User: How does this starting nanobody sit on its target, a Kocuria phage head completion protein?

Target: MSLRSAPRHTVTVTTVQRVPDGMGGYEDVEQPPVTRRCNVYPLSATERYELGLQAVTTYQVFDHEQQVDPGAGPWPGGNHTRITWDGRTFQQEGEPMVHTMSRRTSHQRIVMTALAAKAR

Nanobody: QVQLVESGGGLVQSGDSLRLSCTASGRDVSLMPKGWYRQAPGKRRELVADISFFGSAEYADSVKGRFTISRDNTKDTVYLQMNSLKPEDTAVYYCNAYDPNEERDYWGKGTQVTVSS

Backbone model:
């Protein structure tokens, strides 16, 4: 496997499930975090501008877990998903974008913005 | 669009050091992972070293411990410090930049490194 085709990063993804609270409403329950093998890159200047994300630290995640483990499901998170990478916490922006690059995978590409850093 | 210009190649003796430089220009090139590849006559082009935007470096086993890749994003320049050079390091060295969105590699014209015994 070449260095460019192998995932170089691991992120931790924490999703939230809305469940009934027993009182006629809902509560958000964080699910156990899962890891995804991936590649993380900065977001291009053009896309940051188009998405209005110029003032925040923004990265893109190319999820490769299904290439490494074909039995794995797709990226589990949607809007309101927390991602941890490199000791920092991020919020997922919007829904995953689907890239269909091979017969085995719909590669999912995720945009994430930094939340308050731990050292803040 | 993206242009990569290598410099620093030359003829040296076994055991010598060389430093290659690659200056990149073009849209978003400072954000791209960059690397050095080499191709000896009759051989396939092989990865020598790769460096991410975040500064994380990886190396081919054959150069690990002898070569060091680094980048200066303020100058859009990537370097390859080659120490303890061996005749088997003789090759044309190519600078590379990778656009993950287009899944596209950009290449320089290459610089010749020749290591004599």
């Amino acid at each position: 496997m070449s260095l460019r085709s192998a995932p170089r990063h691991t992120v931790t993804v924490t999703t939230v499930q809305r469940v009934p609270d027993g009182m006629g409403g809902y509560e958000d329950v964080e699910q156990p975090p899962v890891t995804r093998r991936c590649n993380v890159y900065p977001l291009s200047a053009t896309e940051r501008y188009e998405l209005g994300l110029q003032a925040v630290t923004t990265y893109q995640v190319f999820d490769h877990e299904q290439q490494v483990d074909p039995g794995a499901g797709p990226w589990p998170g949607g809007n309101h998903t927390r991602i941890t990478w490199d000791g920092r916490t991020f919020q997922q922006e919007g829904e995953p974008m689907v890239h269909t690059m091979s017969r085995r995978t719909s590669h999912q590409r995720i945009v994430m913005t930094a939340l308050a850093a731990k050292a803040r | 669009q993206v242009q990569l210009v290598e410099s620093g190649g030359g003829l040296v003796q076994s055991g010598d050091s060389l430093r290659l430089s690659c200056t990149a220009s073009g849209r978003d090139v400072s954000l791209m992972p960059k690397g050095w590849y080499r191709q000896a006559p009759g051989k396939r082009r092989e990865l020598v070293a790769d460096i991410s935007f975040f500064g994380s470096a990886e190396y081919a086993d054959s150069v690990k411990g002898r070569f060091t890749i680094s980048r200066d994003n303020t100058k859009d320049t990537v370097y390859l410090q080659m120490n303890s050079l061996k005749p088997e390091d003789t090759a044309v060295y190519y600078c590379n930049a990778y656009d993950p969105n287009e899944e596209r590699d950009y290449w320089g014209k290459g610089t010749q490194v020749t290591v004599s015994s």

Expert: All structures and binding effects here are model predictions, not experimental findings. Numbering runs sequentially along each chain, without an antibody scheme.

The binder's Phe54, in CDR2, nestles among target Val40, Tyr41, Pro42, Tyr59 and Trp85, with binder Leu31, Pro33, Phe53 and Pro100 covering more of that patch. Binder Asp50, Glu58 and Asp105 form salt bridges with the target's Arg4 or Arg8. This design is the baseline until a round improves on it.

User: Is Asp28Pro/Leu31Phe/Phe54Ile/Glu58Gln in the binder harmful or helpful?

Expert: Very harmful, the predictions say, and no reliable pose emerges. These CDR1 and CDR2 mutations alter the residues meeting target Ala45 and Pro42 and remove an acid from target Arg8, so the blame cannot be divided.

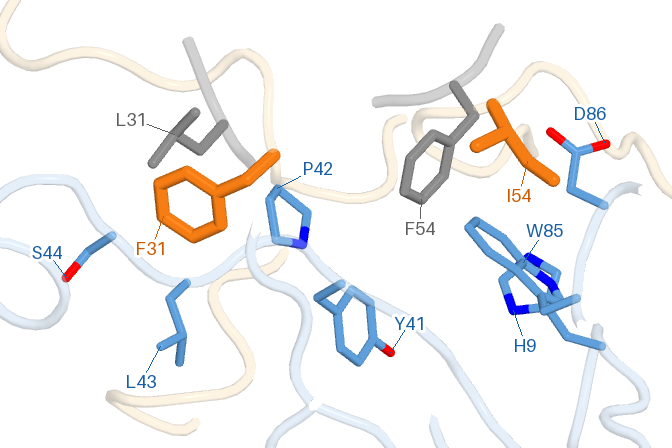
Phe54Ile and Leu31Phe near target Tyr41, Pro42 and Trp85, with old side chains gray, new ones orange and target residues blue. In every panel, a dashed line is a polar contact in that particular model; the description keeps to bonds found in a majority of the models.

User: Would Ser30Gly/Glu58Asp/Tyr59Asn/Tyr98Trp hurt the binder's grip?

Expert: No, it is predicted to improve it, and becomes the baseline. In CDR3, the larger Trp98 keeps target Arg4 and also reaches Tyr41. In CDR2, the shorter Asp58 trades the salt bridge with target Arg8 for a hydrogen bond to the Met1 backbone. Binder positions 30 and 59 make no lasting contact, and no single mutation can take the credit.

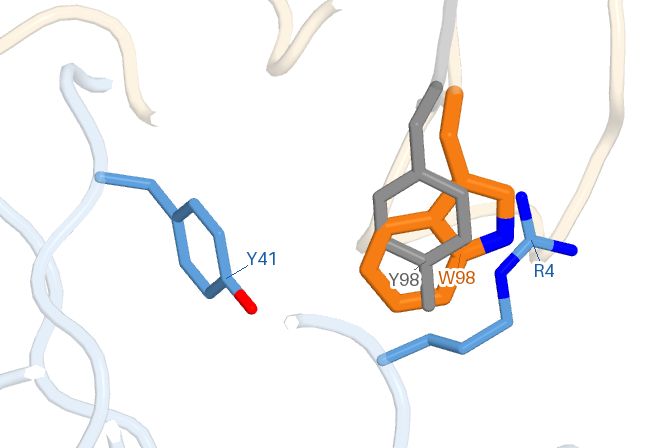
Tyr98Trp beside target Arg4 and Tyr41.

User: What is the net effect of Asp58Asn?

Expert: A predicted loss, so Asp58 stays. Asn58 rests against target Arg8 instead of bonding to Met1, and backbone hydrogen bonds from binder Ser56 and Asn101 disappear. The two side chains are similar in size, suggesting that negative charge matters beside this arginine-rich stretch.

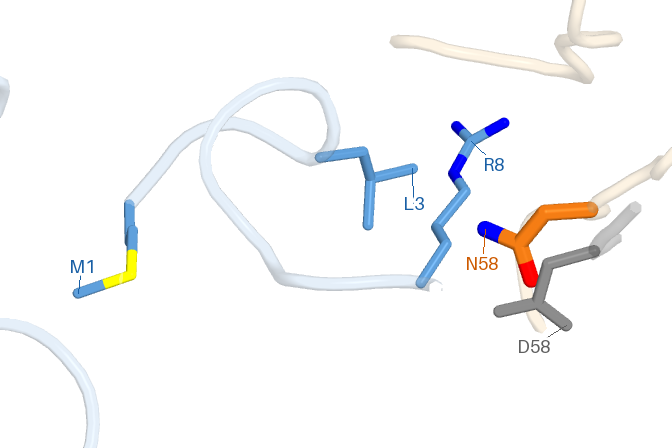
Asp58Asn with target Met1, Leu3 and Arg8.

User: Would you expect Leu31Phe/Phe53Tyr/Phe54His/Ser56Met to destabilise the complex?

Expert: Yes, severely, with no dependable placement predicted. Three of the original binder residues touched target Pro42, and Ser56 met target Arg8. A more polar ring at 54 and bulkier neighbours may spoil that fit.

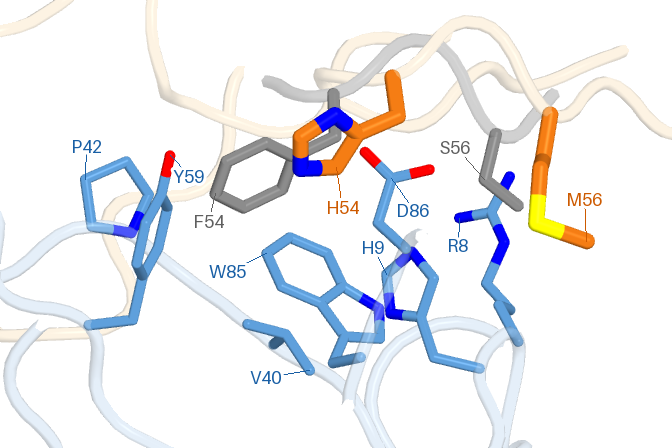
Phe54His and Ser56Met near target Arg8, Pro42 and Trp85.

User: Would Arg104Glu be worth keeping for binding purposes?

Expert: Not especially; predicted binding hardly changes, and the baseline stands. Neither side chain at this CDR3 position holds a contact with the target, which probably explains why reversing the charge matters so little.

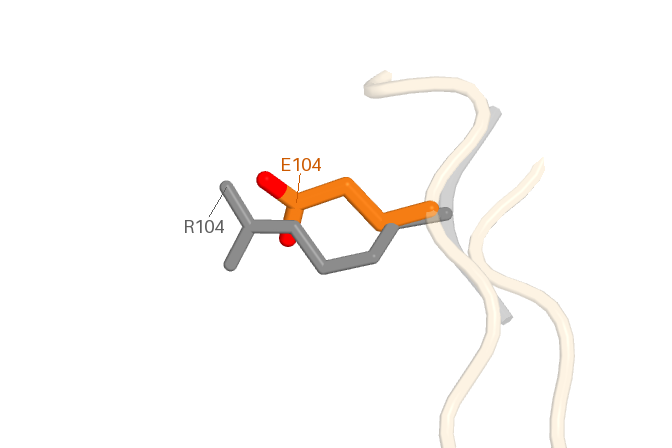
Arg104Glu, with no target residue close enough to draw.

User: Does Phe53Trp/Phe54Ile/Ser56Ala/Asp105Ile harm or help?

Expert: It is predicted to do great harm, leaving the pose uncertain. Both CDR2 rings against target Pro42 change, Ser56 loses its hydroxyl, and isoleucine cannot replace CDR3's salt bridge to target Arg4. Any of these could contribute.

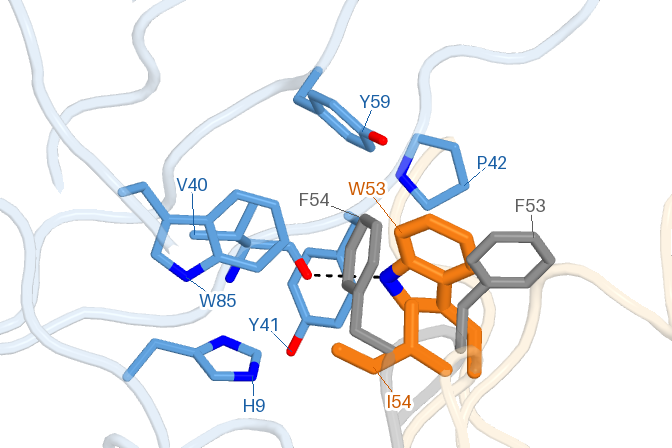
Phe54Ile and Phe53Trp near target Tyr41, Pro42 and Trp85.

User: Would Ser56Ala/Arg104Glu weaken the hold on the target?

Expert: No, the hold is expected to strengthen, and both mutations join the baseline. The hydrogen bond from binder position 56 to target Arg8 uses the backbone, so alanine keeps it while its methyl meets target His9. Binder Asn96 also bonds to target Arg4. Since Arg104Glu alone was neutral, Ala56 is the likelier cause, though the pair may act together.

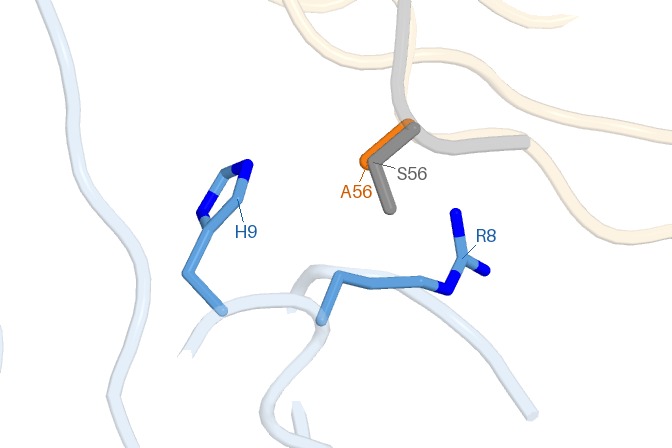
Ser56Ala beside target Arg8 and His9.

User: Where does Ser52Asp leave binding overall?

Expert: With a predicted gain, so it is carried forward. This CDR2 residue keeps its contact with target Leu3 and adds a hydrogen bond to His9. Aspartate reaches further than serine and is a good acceptor, which plausibly accounts for the improvement.

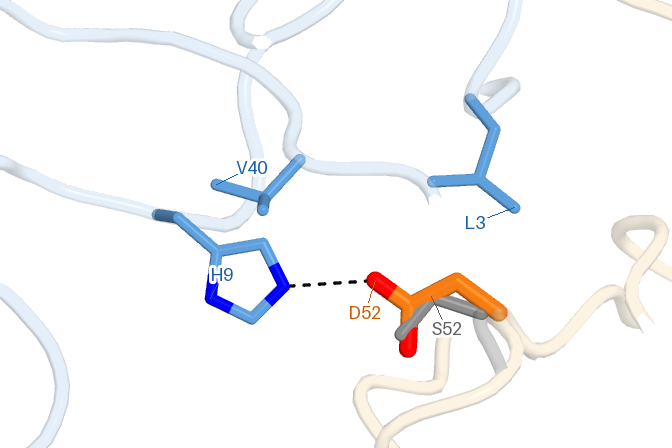
Ser52Asp with target Leu3, His9 and Val40.

User: Is Pro100Asp likely to destabilise the complex?

Expert: Yes, the predicted complex is less stable, so proline stays. Asp100, in CDR3, still lies against target Tyr41 and Phe62 and adds hydrogen bonds to Asn39, Tyr41 and His64, although binder Tyr37 loses its bond to target Arg4. The contacts do not readily explain the decline. Losing proline's rigidity or partly burying a charge may outweigh the new bonds.

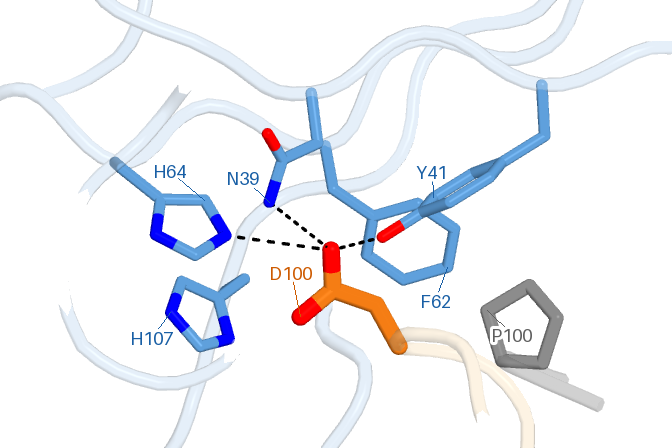
Pro100Asp among target Asn39, Tyr41, Phe62 and His64.

User: Would Leu31Asp/Asp50Asn/Asp52Leu/Asp58Asn be worth adopting?

Expert: No, predicted binding falls sharply and the model cannot settle on a pose. CDR2 loses three acids that engaged target Met1, Leu3, Arg8 and His9, while a charge replaces the leucine against target Pro42. Only Asp58Asn has been shown unfavourable alone.

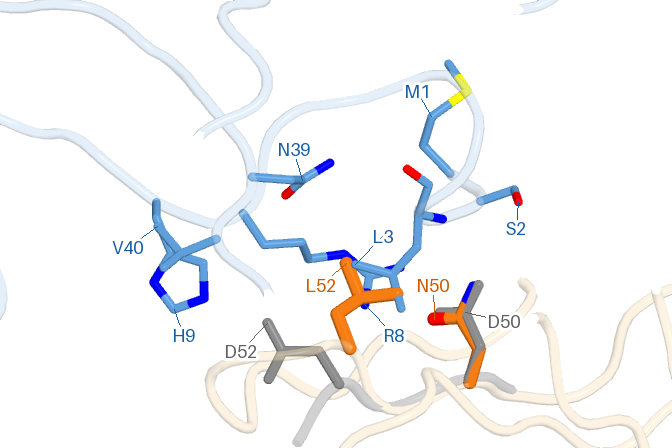
Asp52Leu and Asp50Asn laid onto the baseline pose, near target Leu3, Arg8 and His9.

User: Is Phe54Glu/Pro100Lys helpful or harmful?

Expert: Strongly harmful, by prediction, with no trustworthy pose. Binder Phe54 filled the pocket by target Trp85, and Pro100 lay against target Tyr41 and Phe62. Flexible, charged side chains probably suit those largely nonpolar surfaces poorly.

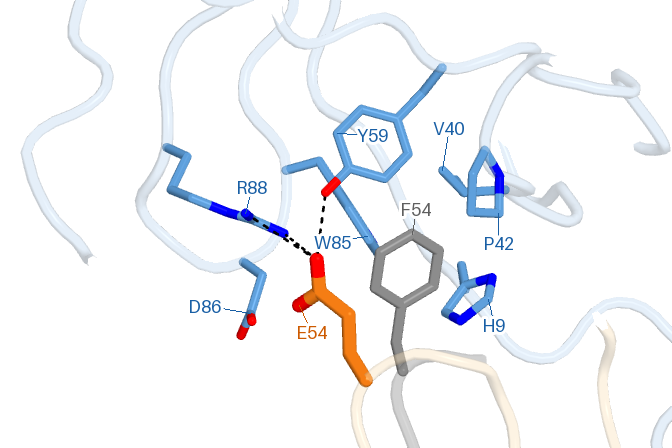
Phe54Glu near target Val40, Pro42, Tyr59 and Trp85.

User: Would Pro33Leu/Asp52Ile/Ala57Trp/Asn101Gly loosen the grip?

Expert: Yes, greatly, in a prediction where the binder shifts. Leu33 exchanges target Leu3 for Arg4, Ile52 cannot hydrogen-bond to target His9, and Gly101 gives up the bonds to target Gln60 and His99. Trp57, like the alanine before it, only grazes target Arg8. New nonpolar contacts appear but evidently do not compensate.

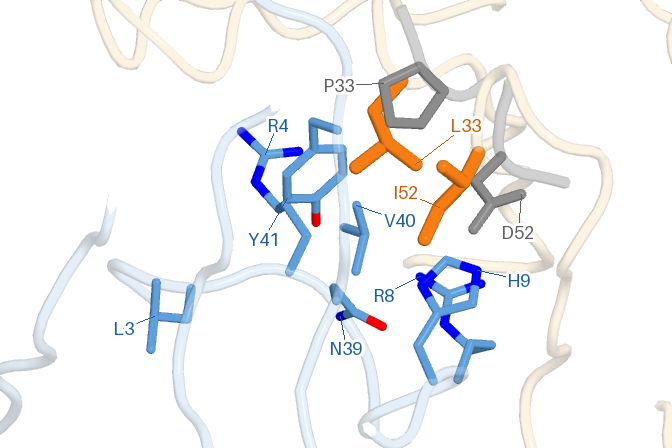
Asp52Ile and Pro33Leu near target Leu3, Arg4, His9 and Tyr41.

User: What does Pro33Asp do on balance?

Expert: It brings a large predicted loss. This CDR1 proline touched both target Leu3 and Tyr41, whereas aspartate keeps only Tyr41. The binder moves, and its Asp28 lets go of target Ser44 and Ala45. Proline's compact, nonpolar ring seems to help seat the interface.

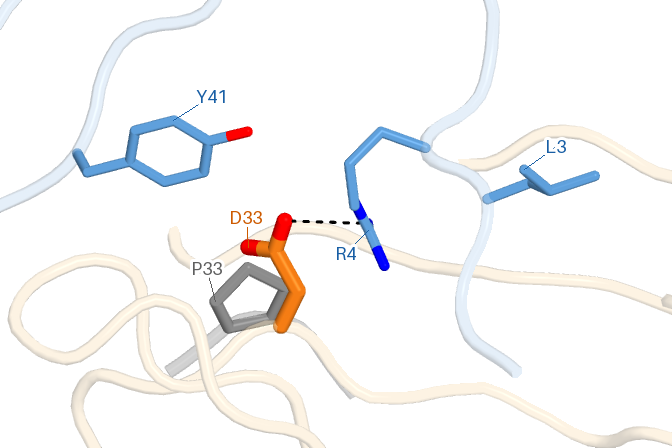
Pro33Asp with target Leu3, Arg4 and Tyr41.

User: Should Phe53Met/Phe54Tyr make the complex less stable?

Expert: Yes, much less, the modelling indicates. Met53 keeps target Pro42 and adds Tyr41. Tyr54 hydrogen-bonds to the target's Val40 backbone but no longer lies against Tyr41 or Pro42, and binder Asp28 loses its contacts. The hydroxyl may reposition the ring unfavourably, though Met53 could share the blame.

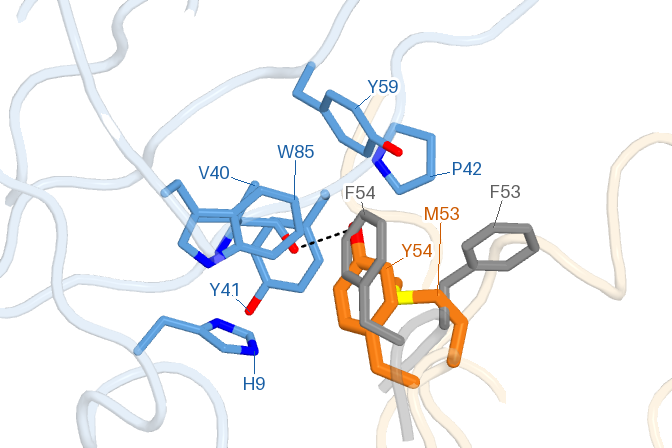
Phe54Tyr and Phe53Met near target Val40, Tyr41, Pro42 and Trp85.

User: Is Pro33Met worth keeping?

Expert: No, predicted binding declines, though less than with aspartate. Met33 also keeps target Tyr41 and loses Leu3, and the binder shifts, breaking its Asp50 hydrogen bond to the Leu3 backbone. Being nonpolar is apparently not enough here; proline's shape seems to matter too.

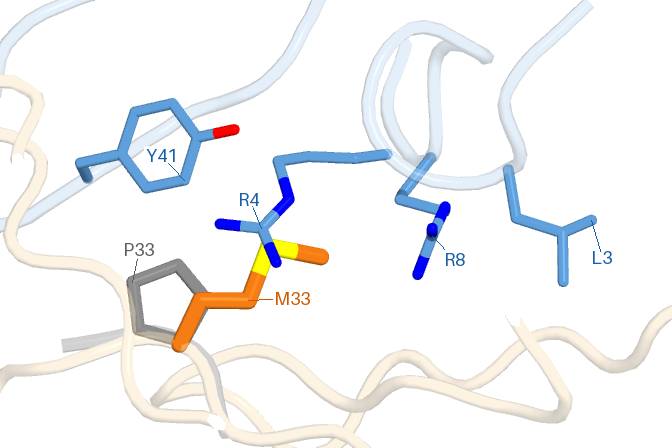
Pro33Met with target Leu3, Arg4, Arg8 and Tyr41.

User: Does Ile51Trp help or harm?

Expert: It is predicted to harm binding badly. Ile51 only brushed target Leu3 and Arg8, and Trp51 makes no lasting contact. Yet binder Leu47, Asp50 and Ala56 lose contacts with target Ser2, Leu3 and Arg8, respectively. The bulky ring may distort CDR2 from within.

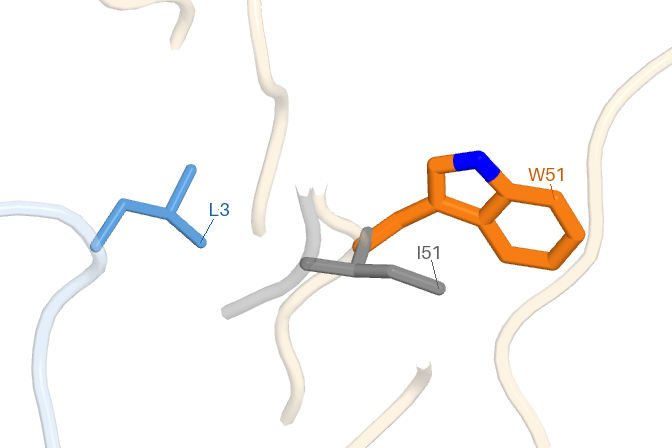
Ile51Trp near target Leu3.

User: Which design comes out best, and what does this target want?

Expert: The best is the baseline reached with Ser52Asp, carrying Ser30Gly/Ser52Asp/Ser56Ala/Glu58Asp/Tyr59Asn/Tyr98Trp/Arg104Glu. It is predicted to bind far better than the start, with a confidently modelled interface.

Its sequence: QVQLVESGGGLVQSGDSLRLSCTASGRDVGLMPKGWYRQAPGKRRELVADIDFFGAADNADSVKGRFTISRDNTKDTVYLQMNSLKPEDTAVYYCNAWDPNEEEDYWGKGTQVTVSS

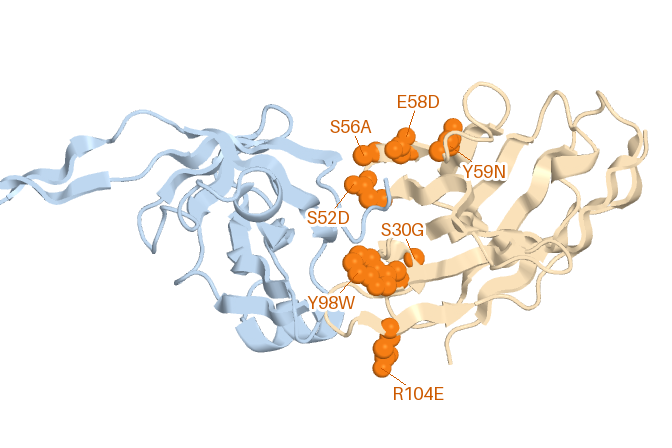
The whole final complex, with the target pale blue, the binder pale orange and side chains that differ from the start as orange spheres.

The predictions favour a nonpolar centre on the target's Val40 to Pro42 strand, made by binder Phe54 with Leu31, Phe53, Pro33 and Pro100. Every variant replacing Phe54 fared far worse, though always alongside other mutations, and each proline outperformed its single replacements.

Around the target's opening residues, they favour acids: binder Asp50 for Arg8, Asp52 for His9, Asp58 for Met1 and Asp105 for Arg4. A small Ala56 and an aromatic Trp98 fit alongside, while binder position 104 tolerates either charge.

They argue against neutralising those acids, putting charges into the nonpolar centre or adding bulk at binder position 51. Extra hydrogen bonds alone do not guarantee better predicted binding.